Client: How does a binder grip a helical surface where small alanines offer little to hold and long, charged side chains stand around them? My target is a MarR family transcriptional regulator from Comamonadaceae.

Its sequence is: MSTTAARMSKTEFVARARFRHQLRLFEQFTEKACAAAGVTMPQYMLVLQVRGRPERDWALVGELADCLALKHHTTVELVSRCEAAGLVRRERDPDDQRKVRVLPTAKGARVADRVARAHEKELERLLGHLEEALERERVALVRPAARRRTRQEK

The starting design, an 87-residue minibinder, is: SEERERELLERAAADVLEQVARGEPGIRLSDPEVQRAVGELARRYGPEDVTIELSFLALEQAPDLTASQAAYLRGVFAPVVEQALAA

Structure prediction before any mutation:
């Protein structure tokens, strides 16, 4: 039974520390990319979530609140700021007039695309480090000799 | 060509970065060929998109910039692009 009496291993601490470090570097780079594009991180993340809807080019405000892990009123305020910045627009949902659809503008789509492309290599680097760490953990449990070769491609 | 246009934008970003680093009081593009290319691209794609692209090129050339410094440089590039567009 996993309890507070069981101590976390050194290997688990090393993995958590490395993940936190790499995640912070990725987030810092994303913030720089947003600054270069003239948008805030929350604005970019909102447009990303709209653009990332499967098989749609819009999202409901409630869906954005869930994806962004924000309260509804905070999400409404963020949508308003994105609209004021020309990144998104609102339209009434034709199936339920009490719901609001959020769509990217042409500007919002271009800015989000540019920000995403700017840190694509950093994302691949982050994922490569995580994949290497996970494979090392798996090899240590199953086969000590099997190890992935992912570092040379930087 | 697109290859030449990117080269000229890279030179524009480098020029502005060097001037900012030296503390120049008025930032302007030094090379008339570069200024003309920036102006033509700003007419074609709009000054905001060219400003954004220059800001990303600056970040590529100076990866140690903070987010605050990147935002500051975007504010420097905007009037530089407008000057090139007006010329």
């Amino acid at each position: 039974m996993s309890t507070t009496a069981a101590r976390m291993s050194k290997t688990e601490f090393v993995a958590r520390a490395r993940f936190r470090h790499q995640l912070r570097l990725f987030e810092q780079f994303t913030e720089k990319a947003c600054a270069a594009a003239g948008v805030t991180m929350p604005q970019y993340m909102l447009v990303l979530q709209v653009r990332g809807r499967p098989e749609r080019d819009w999202a409901l405000v409630g869906e954005l609140a869930d994806c962004l892990a924000l309260k509804h009123h905070t999400t409404v305020e963020l949508v308003s700021r994105c609209e004021a910045a020309g990144l998104v627009r609102r339209e009434r949902d034709p199936d339920d007039q009490r719901k609001v659809r959020v769509l990217p503008t042409a500007k919002g789509a271009r800015v989000a695309d540019r920000v995403a492309r700017a840190h694509e290599k950093e994302l691949e680097r982050l994922l490569g480090h995580l994949e290497e760490a996970l494979e090392r953990e798996r090899v240590a449990l199953v086969r000590p000799a099997a190890r992935r070769r992912t570092r040379q491609e930087k | 060509s697109e290859e030449r246009e990117r080269e000229l934008l890279e030179r524009a970003a480098a020029d502005v970065l060097e001037q900012v680093a030296r503390g120049e009081p008025g930032i302007r593009l030094s090379d008339p060929e570069v200024q003309r290319a920036v102006g033509e691209l700003a007419r074609r794609y709009g000054p905001e998109d060219v400003t954004i692209e220059l800001s990303f090129l600056a970040l590529e050339q100076a990866p140690d910039l903070t987010a605050s410094q990147a935002a500051y440089l975007r504010g420097v590039f905007a009037p530089v692009v407008e000057q090139a567009l007006a010329a």

Consultant: It has to cover that shallow patch while accommodating the charges, and this binder approaches with its third and fourth helices. Every structure and effect on binding we discuss comes from computation, not experiment.

Client: Take E60M with A67V. Binder E60, in helix 3, grazes target R114, and A67, in helix 4, rests against target E31 and K32. Is binding enhanced?

Consultant: No, it is predicted to diminish, so we keep the starting design. M60 meets target F29 and A118, V67 keeps the alanine's partners, and binder L59 gains contact with F29. These contacts don't explain the loss, and neither change can be blamed alone.

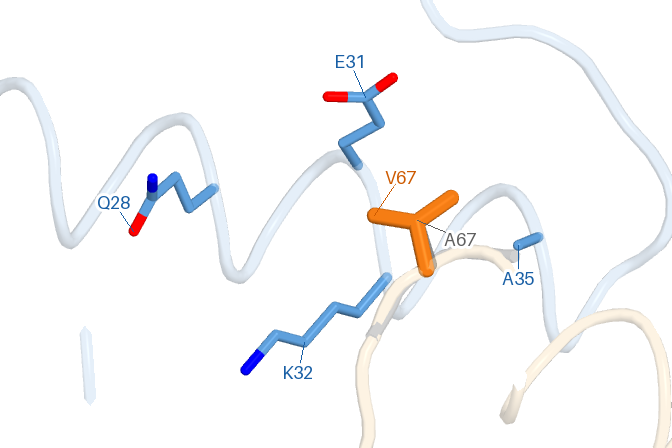
A67V near target Q28, E31, K32 and A35, with the old side chain gray, the new one orange and target residues blue. Each close-up shows one of several predicted models, with close polar atoms joined by dashes; the discussion ignores those that don't recur across predictions.

Client: Binder R74, in helix 4, lies against target A37 and G38. Does binding get worse or better with R74Y?

Consultant: Better, the prediction says, and R74Y enters the working design. Tyrosine covers the same residues, while binder E53 adds packing against target R114 and binder F56 loses target V115. A flat ring plausibly suits the exposed backbone around alanine and glycine better than a flexible, charged arginine.

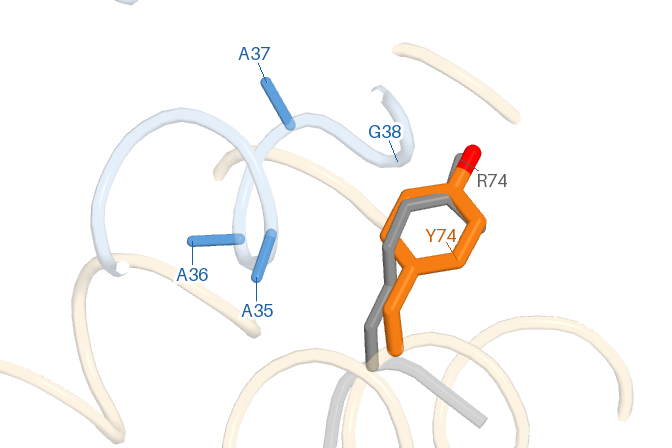
R74Y beside target A35, A36, A37 and G38.

Client: Does Y74L, replacing that ring over target A37 and G38, lose affinity?

Consultant: Yes, predicted affinity is lost, so Y74 stays. Leucine only skims target A35 through G38, and the contact shifts at binder E53 and F56 reverse. Being hydrophobic seems insufficient here; the ring's reach and breadth probably matter.

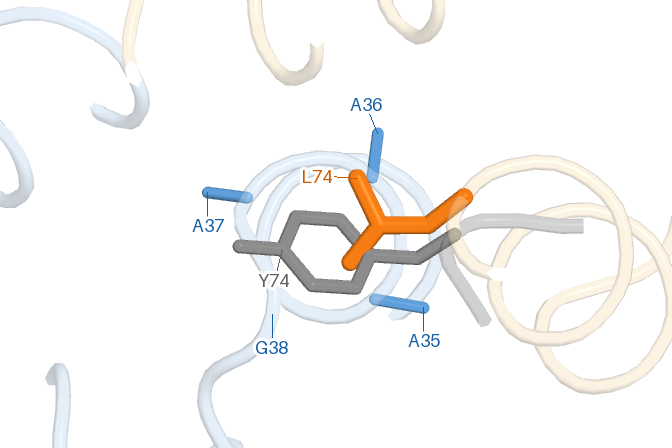
Y74L beside target A35, A36, A37 and G38.

Client: Binder E53, in helix 3, packs against target R114 and forms a salt bridge with it. Say we engineer in E53K. Gain, loss, or no real change?

Consultant: A large predicted loss. No reliable bound arrangement emerges, so I can't describe new contacts. Reversing the charge presumably turns attraction to R114 into repulsion.

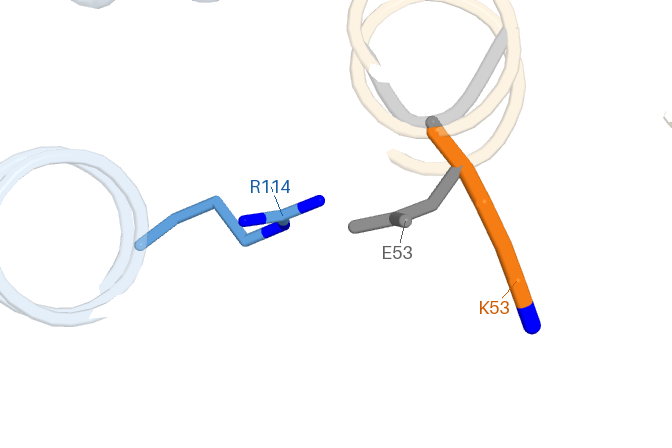
E53K near target R114, with the variant laid onto the earlier design's pose.

Client: Binder Q69 and P79, both in helix 4, make no lasting contact with the target. Is binding enhanced by Q69E with P79E?

Consultant: Yes, modelled binding is enhanced, and both join the working design. Neither glutamate holds onto the target, so contacts offer no explanation. Extra negative charge might complement the basic site, or replacing proline might steady the helix, but the two changes aren't separated.

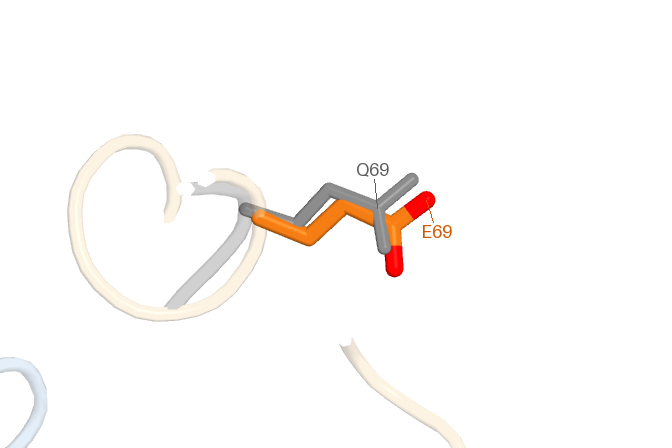
Q69E, with no target residue close enough to be drawn.

Client: Binder E48, in helix 3, makes a salt bridge to target K107. Is binding worse or better with E48Q?

Consultant: Most likely neither, by the prediction, and we keep E48. Glutamine hydrogen-bonds to K107 and lies against it, which apparently makes up for the missing charge pair.

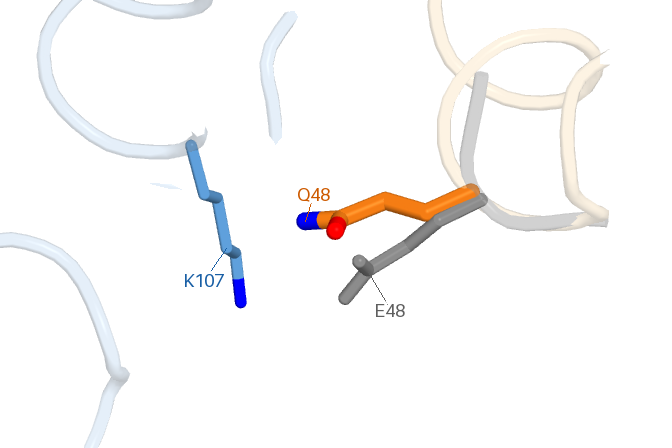
E48Q beside target K107.

Client: Back to binder E53 and its salt bridge with target R114. Does E53D lose affinity?

Consultant: Yes, expected affinity falls sharply, and E53 stays. The variant can't be placed on the target with confidence. Aspartate keeps the charge but is one methylene shorter, so, taken with lysine, it suggests this position needs both negative charge and reach.

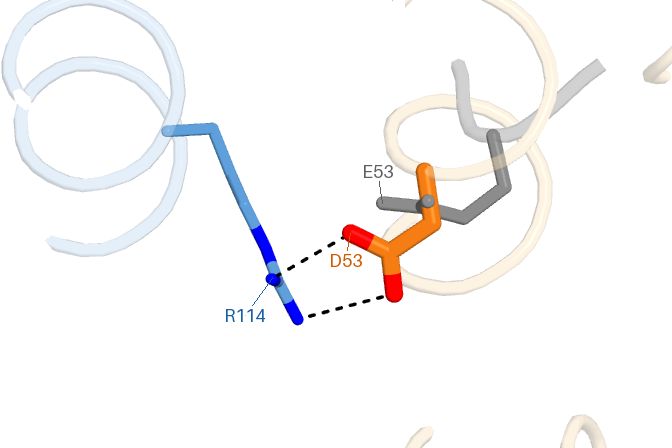
E53D near target R114.

Client: Binder F56, in helix 3, touches target A33, A36, A37, R114 and A118, while Y74 covers target A37 and G38. Say we combine F56L and Y74E. Gain, loss, or no real change?

Consultant: A large computed loss, so both rings stay. L56 loses target A37, and E74 rests only on A36. Elsewhere, binder D49, I52 and L59 gain packing against target R110, R114 and F29, respectively. Removing both rings probably leaves the alanine patch poorly covered, though each change's share is unknown.

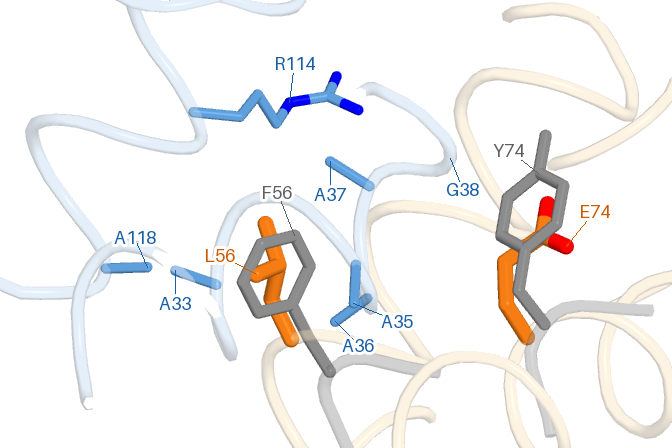
F56L and Y74E among target A33, A35, A36, A37, G38, R114 and A118.

Client: In helix 4, binder A71 just brushes target A35, and Y74 sits over target A37 and G38. Is binding enhanced by A71I with Y74T?

Consultant: No, it is predicted to be greatly diminished, with no trustworthy bound structure. Threonine may be too short, isoleucine may crowd the interface, and both branch at the beta carbon, which helices tend to disfavor. We carry neither forward.

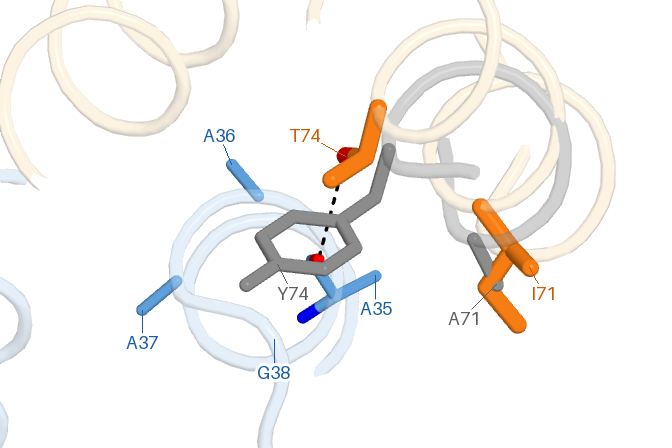
A71I and Y74T near target A35, A36, A37 and G38.

Client: Binder A70, also in helix 4, hardly reaches target K32 and A35. Can you tell me whether A70V makes binding worse or better?

Consultant: Better, as modelled, so V70 joins the working design. Valine settles against target A35 and A36. Its added methyl groups likely fill space that alanine leaves open, outweighing any cost of branching in the helix.

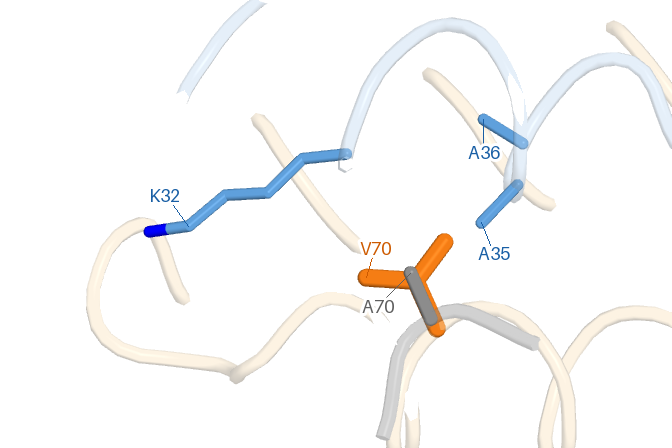
A70V beside target K32, A35 and A36.

Client: In helix 3, binder E48 pairs with target K107, and L59 now leans on target F29 and K32. Does E48Y with L59Y lose affinity?

Consultant: Yes, much predicted affinity is lost, and both are dropped. Y48 hydrogen-bonds to the backbone of target A37 and touches K107 and V111, while Y59 keeps K32 but loses F29. Poorly fitting rings could be responsible, though neither is isolated. The missing salt bridge alone seems an unlikely cause, since E48Q is tolerated.

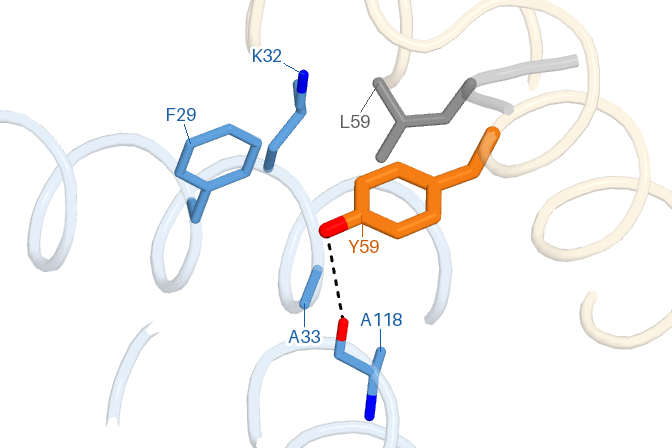
L59Y near target F29, K32, A33 and A118.

Client: Binder L57, in helix 3, has no stable target contact. Say we introduce L57A. Gain, loss, or no real change?

Consultant: No real change in computed binding, so L57 stays. Alanine doesn't engage the target either, suggesting the interface doesn't depend on bulk here.

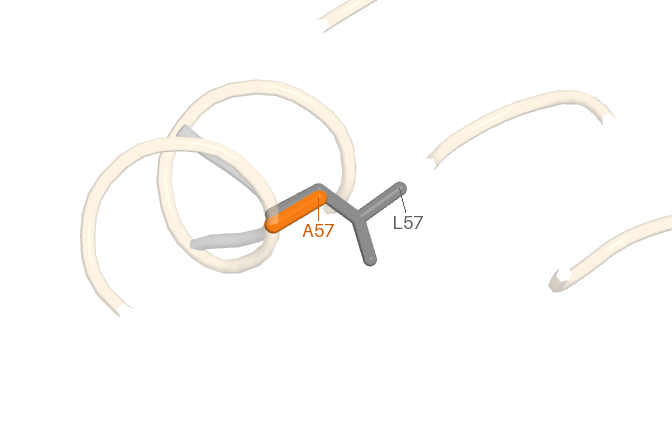
L57A, with no target residue near enough to show.

Client: Binder G26 sits in a loop without a consistent target partner. Is binding enhanced by G26P?

Consultant: No, it is essentially unaltered in the prediction, and we keep glycine. Proline finds no partner either, and the loop apparently tolerates its stiffer backbone.

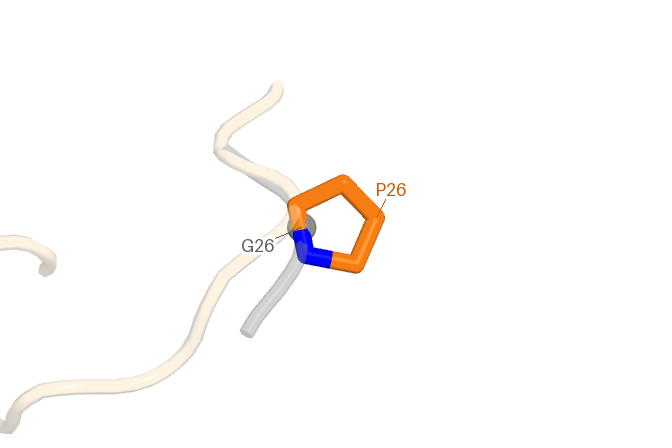
G26P, with no target residue within drawing range.

Client: The binder's own A37, in helix 2, has no lasting target contact. Worse or better with A37R?

Consultant: Neither is expected, so alanine stays. Arginine forms no steady contact, and its charge probably sits too far from the basic site to matter.

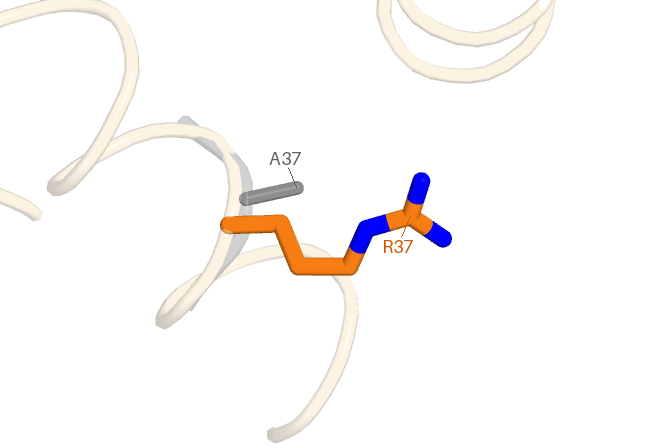
Binder change A37R, with no target residue close enough to appear.

Client: Binder Q35, also in helix 2, likewise lacks a regular partner on the target. Does Q35V lose affinity?

Consultant: No, predicted affinity is preserved, though without a gain we keep Q35. Valine also stays unengaged, which probably explains the indifference.

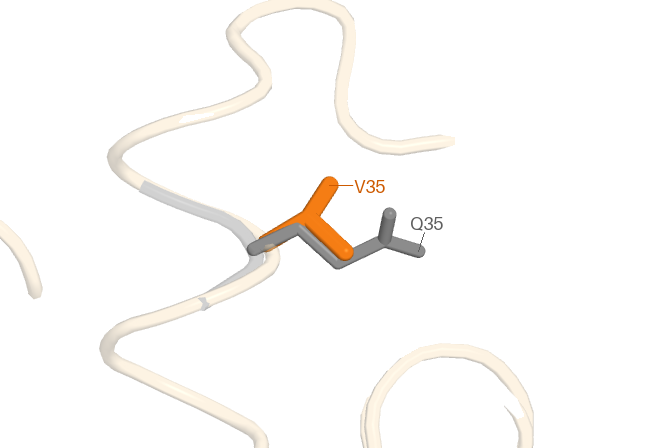
Q35V, with no target residue nearby to draw.

Client: Which design comes out best overall?

Consultant: The one carrying Q69E, A70V, R74Y and P79E, all in helix 4. It is predicted to bind far better than the start, with a confidently modelled interface.

Its sequence is: SEERERELLERAAADVLEQVARGEPGIRLSDPEVQRAVGELARRYGPEDVTIELSFLALEQAPDLTASEVAYLYGVFAEVVEQALAA

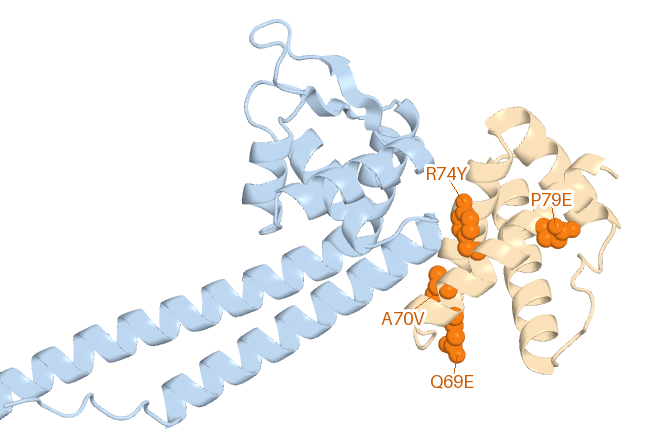
The final complex, with the target pale blue, the binder pale orange and side chains that differ from the start as orange spheres.

Client: So what does this target want from a binder?

Consultant: The predictions favor close nonpolar coverage of the alanine patch, bordered by acids. Binder F56 spans target A33, A36, A37, R114 and A118, with binder I52 and S55 alongside. A compact valine at binder position 70 meets target A35 and A36, and tyrosine's ring at 74 covers target A36 through G38. Binder L59 and A67 flank target K32, which hydrogen-bonds to the binder backbone at P63 and L65.

Binder E48, D49 and E53 pair with target K107, R110 and R114, respectively. Position 48 accepts neutral glutamine, whereas 53 appears to need glutamate's charge and length. Glutamates at 69 and 79 are favored as a pair, despite lacking steady contacts.

The predictions argue against shortening E53, reversing its charge, or trading Y74 for leucine. They also disfavor the pairs E60M with A67V, F56L with Y74E, A71I with Y74T, and E48Y with L59Y, even where these bring new contacts.